# Antibody Fv design against a head-tail connector protein

The surface this antibody Fv covers is a patch of helices and adjoining loops on a head-tail connector protein from Alphaproteobacteria. Glutamates and basic side chains lie across it, with a few leucines and aromatic rings among them.

Target sequence: MTDLSALKLHLRLDADDTSEDTLLEAKLAAATAMARAYTGTSRTGPVRDEAILKIAAELYENREADAAPVEALRLLDPFRNWTFG

Starting Fv: VH: DVQLQESGPSLVKPSQTLSLTCSVTGDSIKRKLWSWIRKFPGNRLEYMGYVRSKKNKGYNPSLKSRISITRDTSKNQYYLDLNSVTTEDTATYYCANLLRGYWGQGTLVTVSA VL: DIVLTQSPATLSVTPGNSVSLSCRASQSIGTYLHWYQQKSHESPRLLIKYASLSMSGIPSRFSGSGSGTDFTLSINSVETEDFGMYFCQQSSGELDTFGGGTKLEIK

Predicted starting complex, target first:
Amino acid sequence: MTDLSALKLHLRLDADDTSEDTLLEAKLAAATAMARAYTGTSRTGPVRDEAILKIAAELYENREADAAPVEALRLLDPFRNWTFG
Amino acid sequence: DVQLQESGPSLVKPSQTLSLTCSVTGDSIKRKLWSWIRKFPGNRLEYMGYVRSKKNKGYNPSLKSRISITRDTSKNQYYLDLNSVTTEDTATYYCANLLRGYWGQGTLVTVSA
Amino acid sequence: DIVLTQSPATLSVTPGNSVSLSCRASQSIGTYLHWYQQKSHESPRLLIKYASLSMSGIPSRFSGSGSGTDFTLSINSVETEDFGMYFCQQSSGELDTFGGGTKLEIK
């Protein structure tokens, strides 16, 4: 499970600083949706959680980012479901 | 493309404050983590500290009483101030965003009487 | 502080041969370990981030592996342009740290 406190730790933001919580939650939600779209599944796990944190961090740091970073996609590749198509 | 350029004095006397500027072009400095690193003679790198925002900055404990890292988003610049320098602070100083791989050219600062 | 110990301090190699550079962390850092190359009179260049993810434009002869405390940078078929300093850097702790470096030089 990726959550706000994990994202703050990943970004080196102070856990007690709540001034950007609404923004960070939005970035985490977007990252989760991108991971779901890429893999075709919502199943959680520590490798998927790490990928979501990397995506959320990129979305937070780069306002113009509209794609998951390569390192996150490489973590998600084993979770891709090829049963359709 | 993103470019970083250090500027400031190349010679500083002991006990003075070393002040350096990093000018960033090609990207906004907002919300990103910007660092100062120095390389001593003998090729040893030391991470000095970082700034992301006024409330999000961190300093190497060995320097924390002497160092200040600040930014000015309107100029797209960030700064190093190192107080009370000695000859042991002679080094090449780099500004950088480490995980994006952006580094300035480096500036040699010599501390001598 | 998380201490990164790089070994060997100097590695002499004939071009064409392969080498491995070691970086060991004083505590587990997961995969938050990154590799830089620095040639004389140049700024450091990021080669590998997150232990094994090559940066765009880095020759395929460079690869990274490891997790936890033990990390390796491998260079297959060393070329003359590869000589210089190599540093590991961690971003897991509250503050980044660098290893002491490995000098790769011609034998």
């Amino acid at each position: 499970m990726t959550d706000l406190s994990a994202l703050k730790l990943h970004l080196r933001l102070d856990a007690d600083d709540t001034s950007e919580d609404t923004l960070l939650e939005a970035k985490l939600a977007a990252a989760t949706a991108m991971a779901r779209a890429y893999t075709g599944t919502s199943r959680t796990g520590p490798v998927r959680d790490e990928a979501i944190l990397k995506i959320a961090a990129e979305l937070y740091e780069n306002r113009e980012a509209d794609a998951a970073p390569v390192e996150a996609l490489r973590l998600l590749d084993p979770f891709r479901n090829w049963t359709f198509g | 493309d993103v470019q970083l350029q250090e500027s400031g004095p190349s010679l500083v006397k002991p006990s003075q404050t070393l002040s350096l500027t990093c000018s960033v072009t090609g990207d906004s400095i907002k919300r990103k983590l910007w660092s100062w690193i120095r390389k001593f003679p003998g090729n040893r790198l030391e991470y000095m500290g970082y700034v992301r925002s006024k409330k999000n900055k961190g300093y190497n404990p060995s320097l924390k009483s002497r160092i200040s890292i600040t930014r000015d988003t309107s100029k797209n610049q960030y700064y190093l101030d190192l107080n009370s320098v000695t000859t042991e602070d002679t080094a090449t100083y780099y500004c950088a965003n480490l995980l994006r791989g952006y580094w300035g050219q480096g500036t040699l600062v010599t501390v001598s009487a | 502080d998380i201490v990164l110990t790089q070994s060997p301090a100097t590695l002499s190699v004939t071009p064409g041969n392969s080498v491995s550079l070691s970086c060991r962390a004083s505590q587990s850092i997961g995969t938050y370990l990154h590799w830089y190359q620095q040639k004389s009179h140049e700024s450091p260049r990021l080669l590998i981030k997150y232990a094994s993810l090559s940066m765009s434009g880095i020759p395929s002869r460079f690869s990274g592996s490891g997790s936890g405390t033990d990390f390796t940078l491998s260079i297959n078929s060393v070329e003359t342009e590869d000589f210089g300093m190599y540093f590991c850097q961690q971003s897991s702790g509250e503050l980044d740290t660098f290893g002491g470096g490995t000098k790769l030089e011609i034998k």

At the start, the heavy chain meets target E58, Y60 and E61, the light chain covers H10, E50, K54 and E71, and both reach the loop residue R12. All structures and binding effects described here are computed, not measured.

Binder residues are marked heavy or light and numbered sequentially along each chain. Each candidate is made from, and compared with, the template, meaning the best design so far.

## 1. Heavy R100Y

Heavy R100, in CDR-H3, forms salt bridges with target E58 and E61. Following the swap to tyrosine, the binder is predicted to hold the target less tightly, and the template stays. No reliable bound structure emerges. A likely cause is that this CDR-H3 is left with no positive charge facing the glutamates.

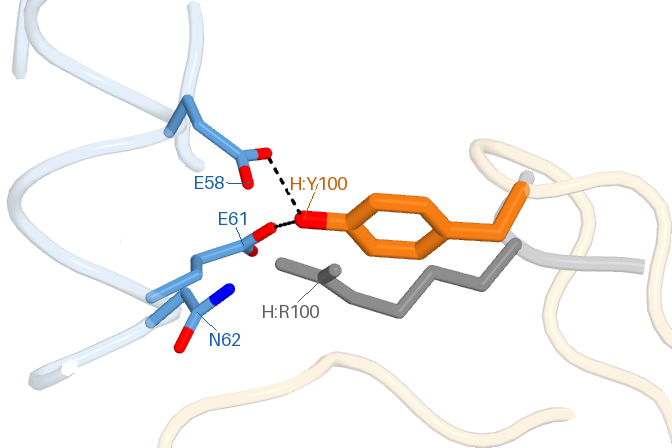
Heavy R100Y near target E58, E61 and N62, with the old side chain in gray, the new one in orange and target residues in blue. The close-ups each come from a single predicted structure, whose polar contacts are dashed; the text follows the consensus of the predictions, so the two can differ.

## 2. Heavy R31S

Heavy R31, in CDR-H1, hydrogen-bonds to the target Y60 backbone and rests against Y60 and E61, close to the like charge of R63. In the serine variant, predicted recognition is poorer, so arginine stays. The complex cannot be modelled with confidence, but the long side chain's contacts probably outweigh any repulsion.

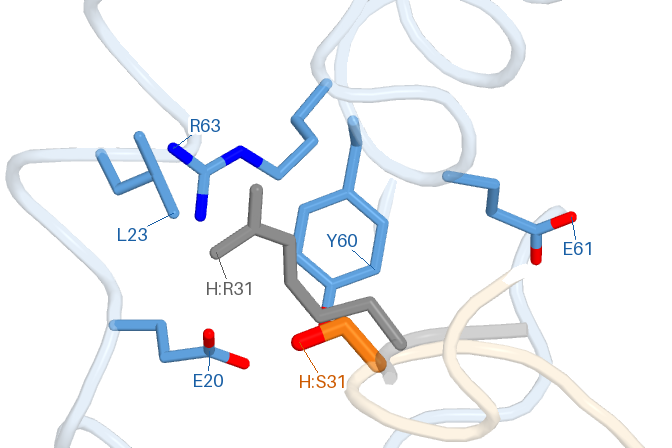
Heavy R31S with target E20, L23, Y60, E61 and R63.

## 3. Light S54D

Light S54, in CDR-L2, only grazes target R74. The computed affinity conferred by aspartate exceeds that of the template, and the swap is kept. Light D54 makes a salt bridge and a backbone hydrogen bond with R74. This charge pairing likely explains the gain, even though heavy R52 loses its packing against target Y60.

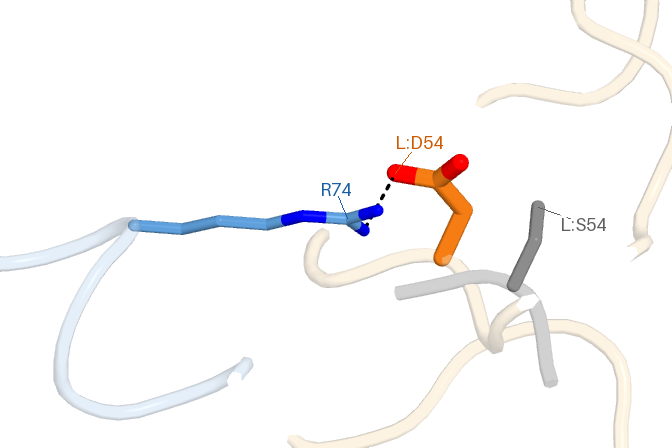
Light S54D beside target R74.

## 4. Light D54L

Leucine replaces light D54, the new partner of target R74. After this swap, the binder is expected to bind less tightly, so aspartate remains. Leucine finds no lasting contact with the target, which supports the idea that this position contributes through its negative charge.

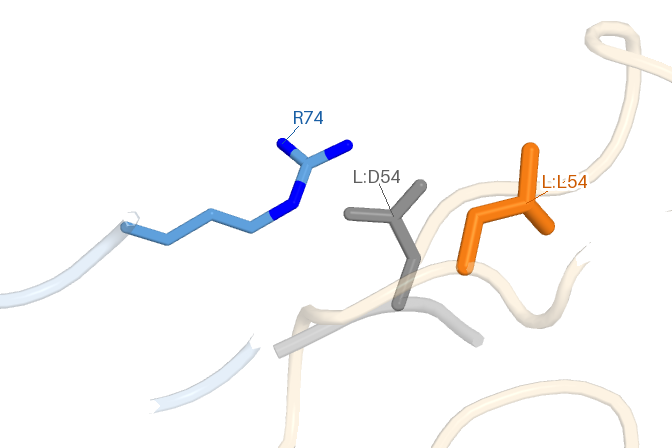
Light D54L beside target R74.

## 5. Light L53D

Light L53, in CDR-L2, lies against target E71 and L75. In the aspartate variant, modelled recognition is about the same, and the template is unchanged. Light D53 forms a salt bridge with target K54 and still touches E71. The new pairing may be offset by the lost L75 contact and by setting an acid beside a glutamate.

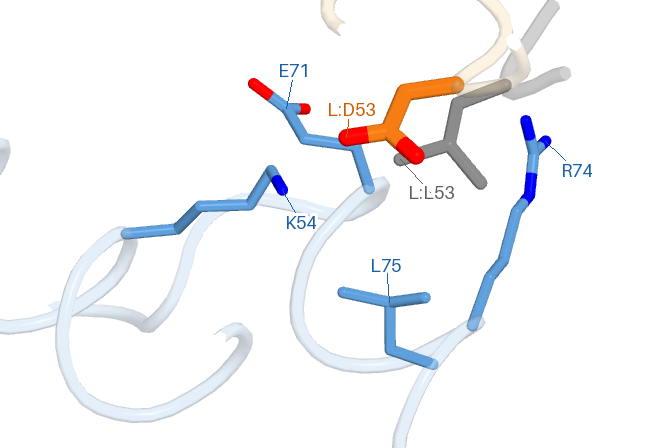
Light L53D among target K54, E71, R74 and L75.

## 6. Light E94N

Light E94, in CDR-L3, has only marginal contact with target R12. The predicted affinity with asparagine exceeds the template's, and this candidate takes its place. Light N94 is just as peripheral, while light L53 gains packing against target R74. The contacts at the swapped position do not explain the improvement.

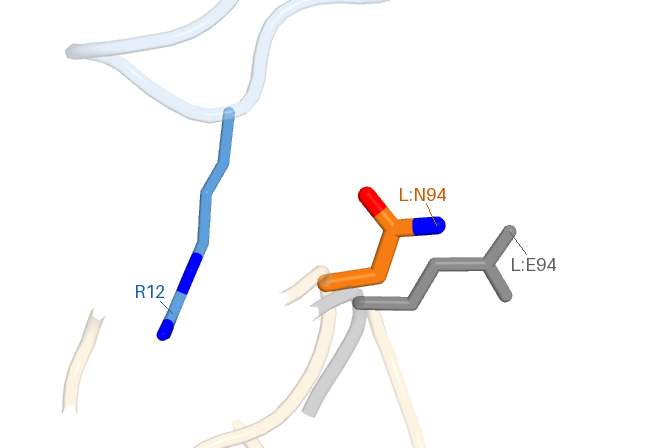
Light E94N near target R12.

## 7. Heavy R100K

Lysine replaces heavy R100, which pairs with target E58 and E61. Following this swap, the binder is predicted to bind far less tightly, and it is dropped. The Fv has no dependable placement on the target. Since the charge is conserved, arginine's reach and broad hydrogen-bonding tip seem to matter in this template.

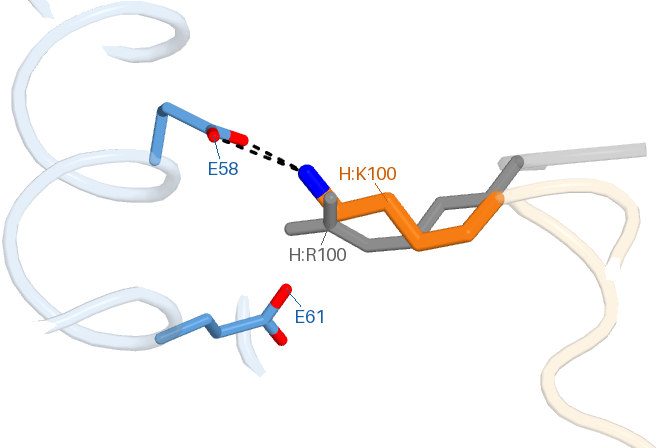
Heavy R100K with target E58 and E61.

## 8. Heavy L99K

Heavy L99, in CDR-H3, makes no consistent contact with the target. In the lysine variant, computed recognition is better, and the swap carries forward. Heavy K99 forms a salt bridge with target E61, and heavy R52 gains packing against target L13. The benefit probably comes from giving an idle position a charge that complements the acidic helix.

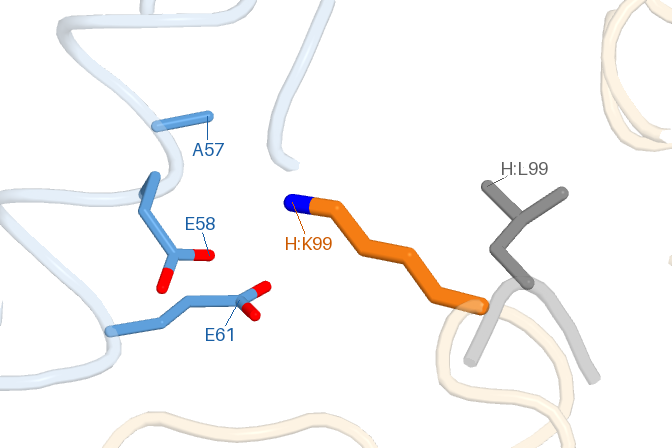
Heavy L99K with target A57, E58 and E61.

## 9. Heavy R31Y + heavy R52M + heavy N56Q

Heavy R31 contacts target Y60 and R63. In CDR-H2, heavy R52 pairs with target E61, hydrogen-bonds to the L11 backbone and lies against L11, L13 and Y60, while heavy N56 bonds to the target R12 backbone. The predicted affinity conferred by these swaps trails the template's by a wide margin, and none is kept. No trustworthy complex results. Lost polar contacts are a plausible cause, but no single swap can be blamed.

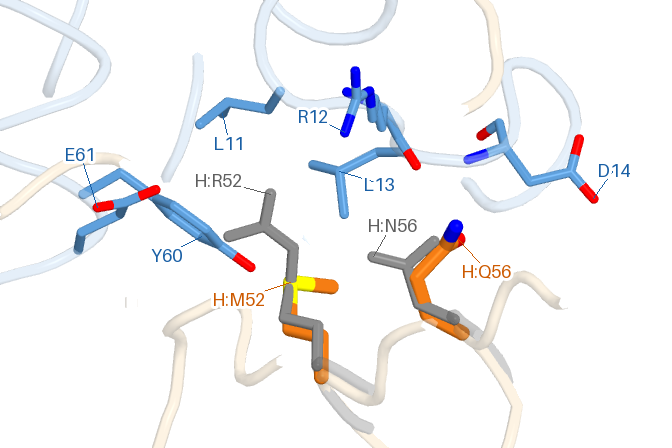
Heavy R52M + heavy N56Q, laid onto the earlier design's pose, with target L11, R12, L13, D14, Y60 and E61.

## 10. Light Y32R

Light Y32, in CDR-L1, both hydrogen-bonds to and leans against target H10 and E50. With arginine here, the binder is expected to bind less tightly, so tyrosine stays. Light R32 keeps a hydrogen bond to H10 and forms a salt bridge with E50. However, it gives up the ring's packing and brings positive charge near target K54, which together likely cost more.

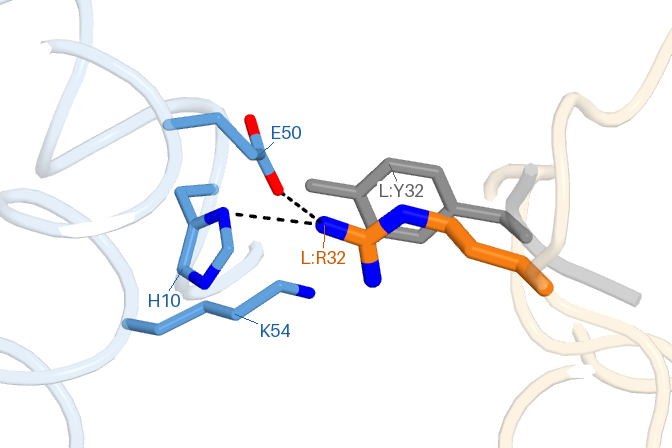
Light Y32R with target H10, E50 and K54.

## 11. Heavy R100Y

Heavy R100 still pairs with target E58 and E61, now with heavy K99 beside it. In this tyrosine variant, predicted recognition is essentially intact, and the template stays as it is. Heavy Y100 hydrogen-bonds to and rests on E58, while heavy K99 adds a salt bridge to E58. Light Y32 and light Y50 gain hydrogen bonds to target K54 and R74 respectively, and heavy R31 loses packing against target R63. The contrast with candidate 1 suggests that the lysine now covers the need for charge.

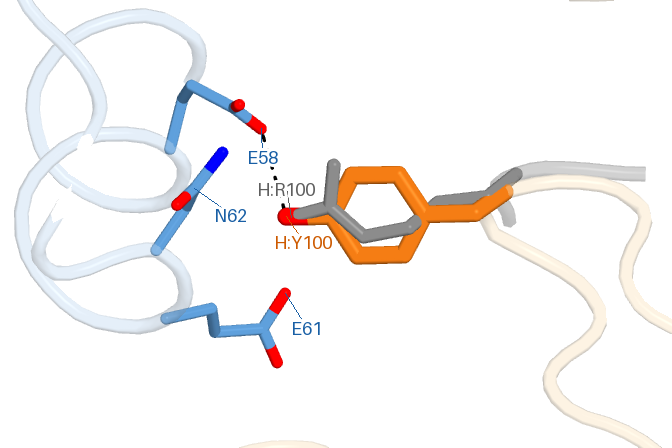
Heavy R100Y with target E58, E61 and N62.

## 12. Heavy N56T + light Y32R + light L53F

Heavy N56 bonds to the target R12 backbone, light Y32 engages target H10 and E50, and light L53 lies across target V70, E71 and R74. The computed affinity of the combination trails the template's, and it is set aside. Heavy T56 trades its hydrogen bond for packing against target L13, light R32 again trades ring packing for a salt bridge, and light F53 misses V70. Heavy R52 also leaves L13, and light S91 loses its bond to R12. Light Y32R, unfavorable alone, probably contributes.

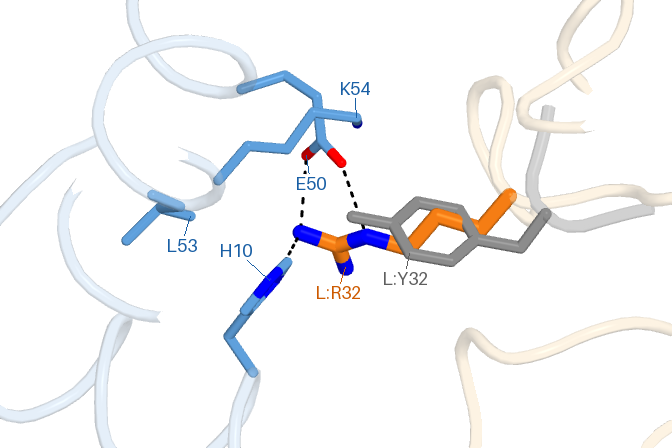
Light Y32R with target H10, E50, L53 and K54.

## 13. Heavy R52T

Heavy R52 spans from target L11 and L13 to Y60 and E61. Following the swap to threonine, the binder is predicted to bind far less tightly, so arginine is retained. Heavy T52 only brushes L11, R12 and L13. Heavy N56 shifts its bond from the target R12 backbone to that of D14, and light Y32 loses its hydrogen bond to target H10. A short, neutral side chain apparently cannot link the two target segments.

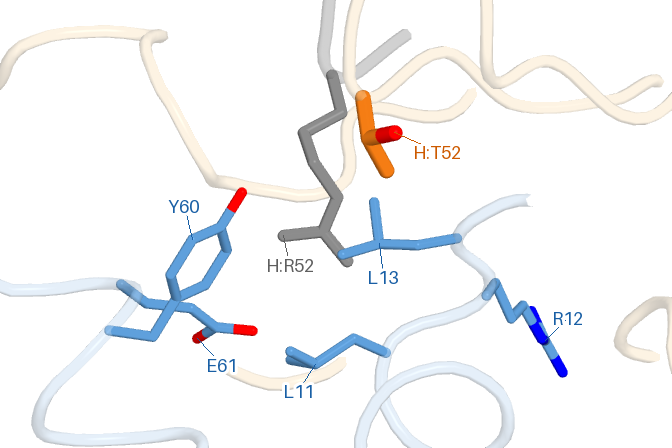
Heavy R52T with target L11, R12, L13, Y60 and E61.

## 14. Light S92K

Light S92, in CDR-L3, scarcely reaches target R12. In the lysine variant, modelled recognition is roughly unchanged, and the swap is not adopted. Light K92 is equally marginal, and heavy R31 loses packing against target R63. The position seems to tolerate lysine because it lies at the edge of the interface.

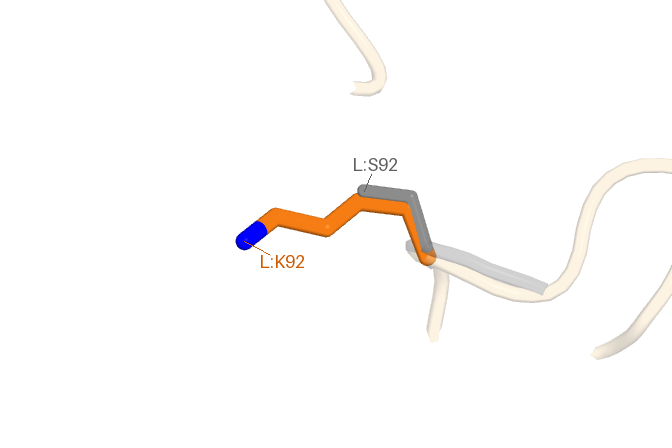
Light S92K, with no target residue close enough to be drawn.

## 15. Light N94W

In the current template, light N94 makes a backbone hydrogen bond to target R12. The predicted affinity conferred by tryptophan about equals the template's, so asparagine stays. Light W94 keeps the bond and adds packing against R12. A main-chain bond needs no particular side chain, which may explain the tolerance, and the extra packing brings no evident benefit.

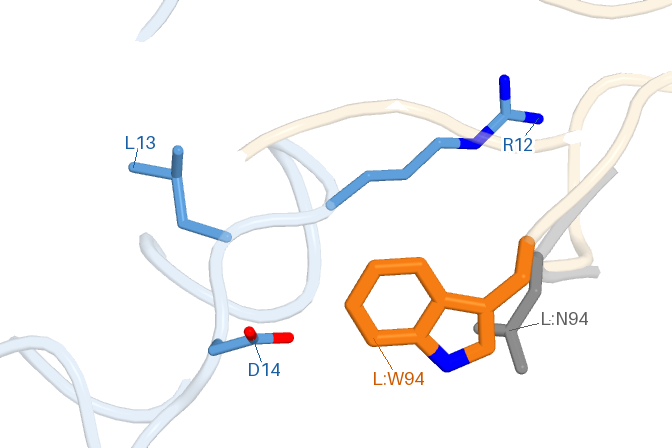
Light N94W with target R12, L13 and D14.

## 16. Light S52L

Light S52, in CDR-L2, hydrogen-bonds to target R74. After the swap to leucine, the binder is expected to bind less tightly, and serine remains. Light L52 rests against R74, but its side chain cannot hydrogen-bond. Nonpolar contact appears a poor substitute for a small hydroxyl beside this arginine.

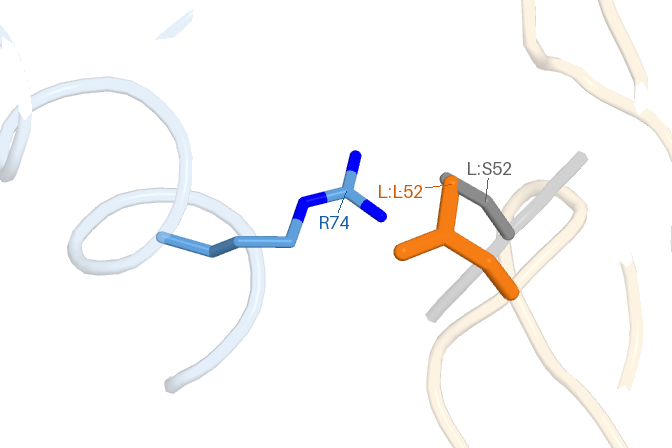
Light S52L beside target R74.

## 17. Heavy K30S + heavy Y50R + heavy R100Y

Heavy K30, in CDR-H1, grazes target E61; heavy Y50, in CDR-H2, lies against target R12; and heavy R100 pairs with target E58 and E61. In the combined variant, predicted recognition is better, and all three swaps enter the template. Heavy S30 stays marginal, and heavy R50 rests against R12 despite their like charges. As in candidate 11, heavy Y100 hydrogen-bonds to and covers E58, and heavy K99 gains a salt bridge there. Heavy R52 loses packing against target L11, and heavy R31 nears target K27. These contacts do not clearly explain the gain, so credit belongs to the set.

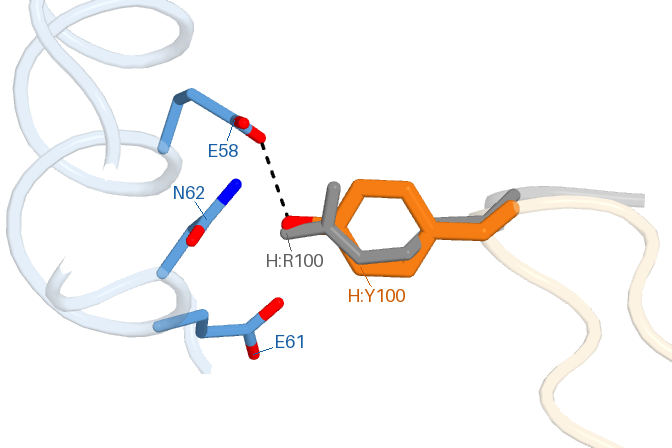
Heavy R100Y with target E58, E61 and N62.

## 18. Heavy K32I + light S91K + light D96E

Heavy K32, in CDR-H1, lies against target E61 and bonds to its backbone. In CDR-L3, light S91 holds target R12 by a backbone hydrogen bond, and light D96 by a salt bridge. The computed affinity with these swaps falls far below the template's, and they are discarded. Heavy I32 keeps only the packing, light K91 has no stable contact, and light E96 hardly reaches R12. Light Y32 and light L53 lose packing too. A disrupted R12 site is a likely cause, though the swaps are not tested separately.

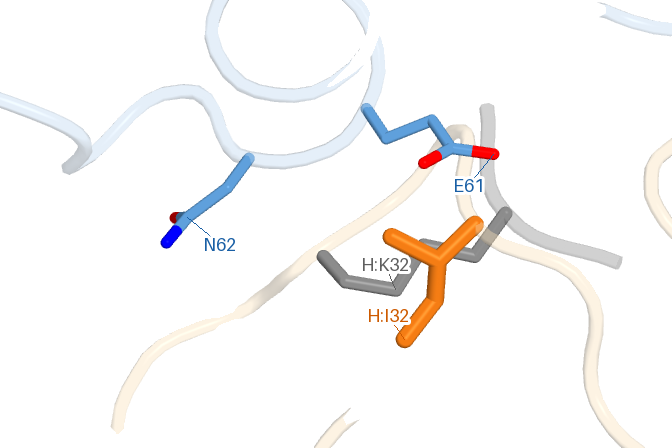
Heavy K32I with target E61 and N62.

## The resulting design and what the target favors

Candidate 17 is the best overall, carrying light S54D + light E94N + heavy L99K + heavy K30S + heavy Y50R + heavy R100Y. It is predicted to bind far better than the starting Fv, with moderate confidence in the modelled interface.

Final Fv: VH: DVQLQESGPSLVKPSQTLSLTCSVTGDSISRKLWSWIRKFPGNRLEYMGRVRSKKNKGYNPSLKSRISITRDTSKNQYYLDLNSVTTEDTATYYCANLKYGYWGQGTLVTVSA VL: DIVLTQSPATLSVTPGNSVSLSCRASQSIGTYLHWYQQKSHESPRLLIKYASLDMSGIPSRFSGSGSGTDFTLSINSVETEDFGMYFCQQSSGNLDTFGGGTKLEIK

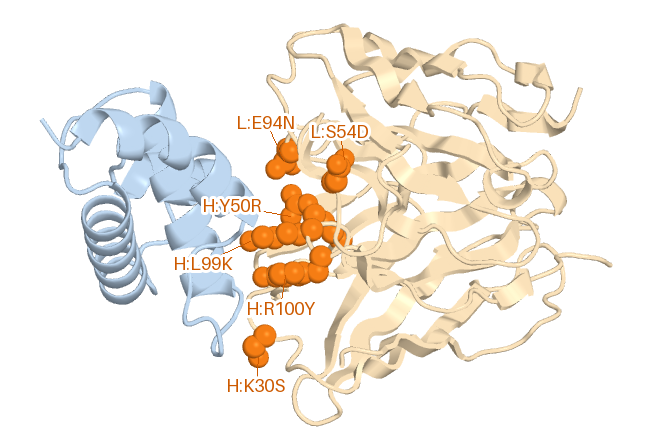
The whole final complex, with the target in pale blue, the binder in pale orange and side chains that differ from the start as orange spheres.

At target E58 and E61, the predictions favor long, basic side chains. Heavy R52 links E61 to the L11 backbone, and heavy K99 pairs with the glutamates. With that lysine present, heavy position 100 accepts arginine or tyrosine. Heavy R31 and heavy K32 add hydrogen bonds to the neighboring target backbone.

The target's arginines are best matched by acidic and polar groups. R12 meets light D96, the CDR-L3 backbone and heavy N56, while R74 favors aspartate at light 54 and serine at light 52. Against target H10 and E50, tyrosine at light 32 supplies both packing and hydrogen bonds. Light positions 53, 92 and 94 leave some room for variation.

The predictions argue against shortening heavy R31 or heavy R52, putting leucine in place of R74's polar partners, or trading light Y32 for arginine. They also caution against treating like charges as interchangeable, as heavy R100K shows. The favored side chains combine a suitable charge with the length and shape to reach their partners.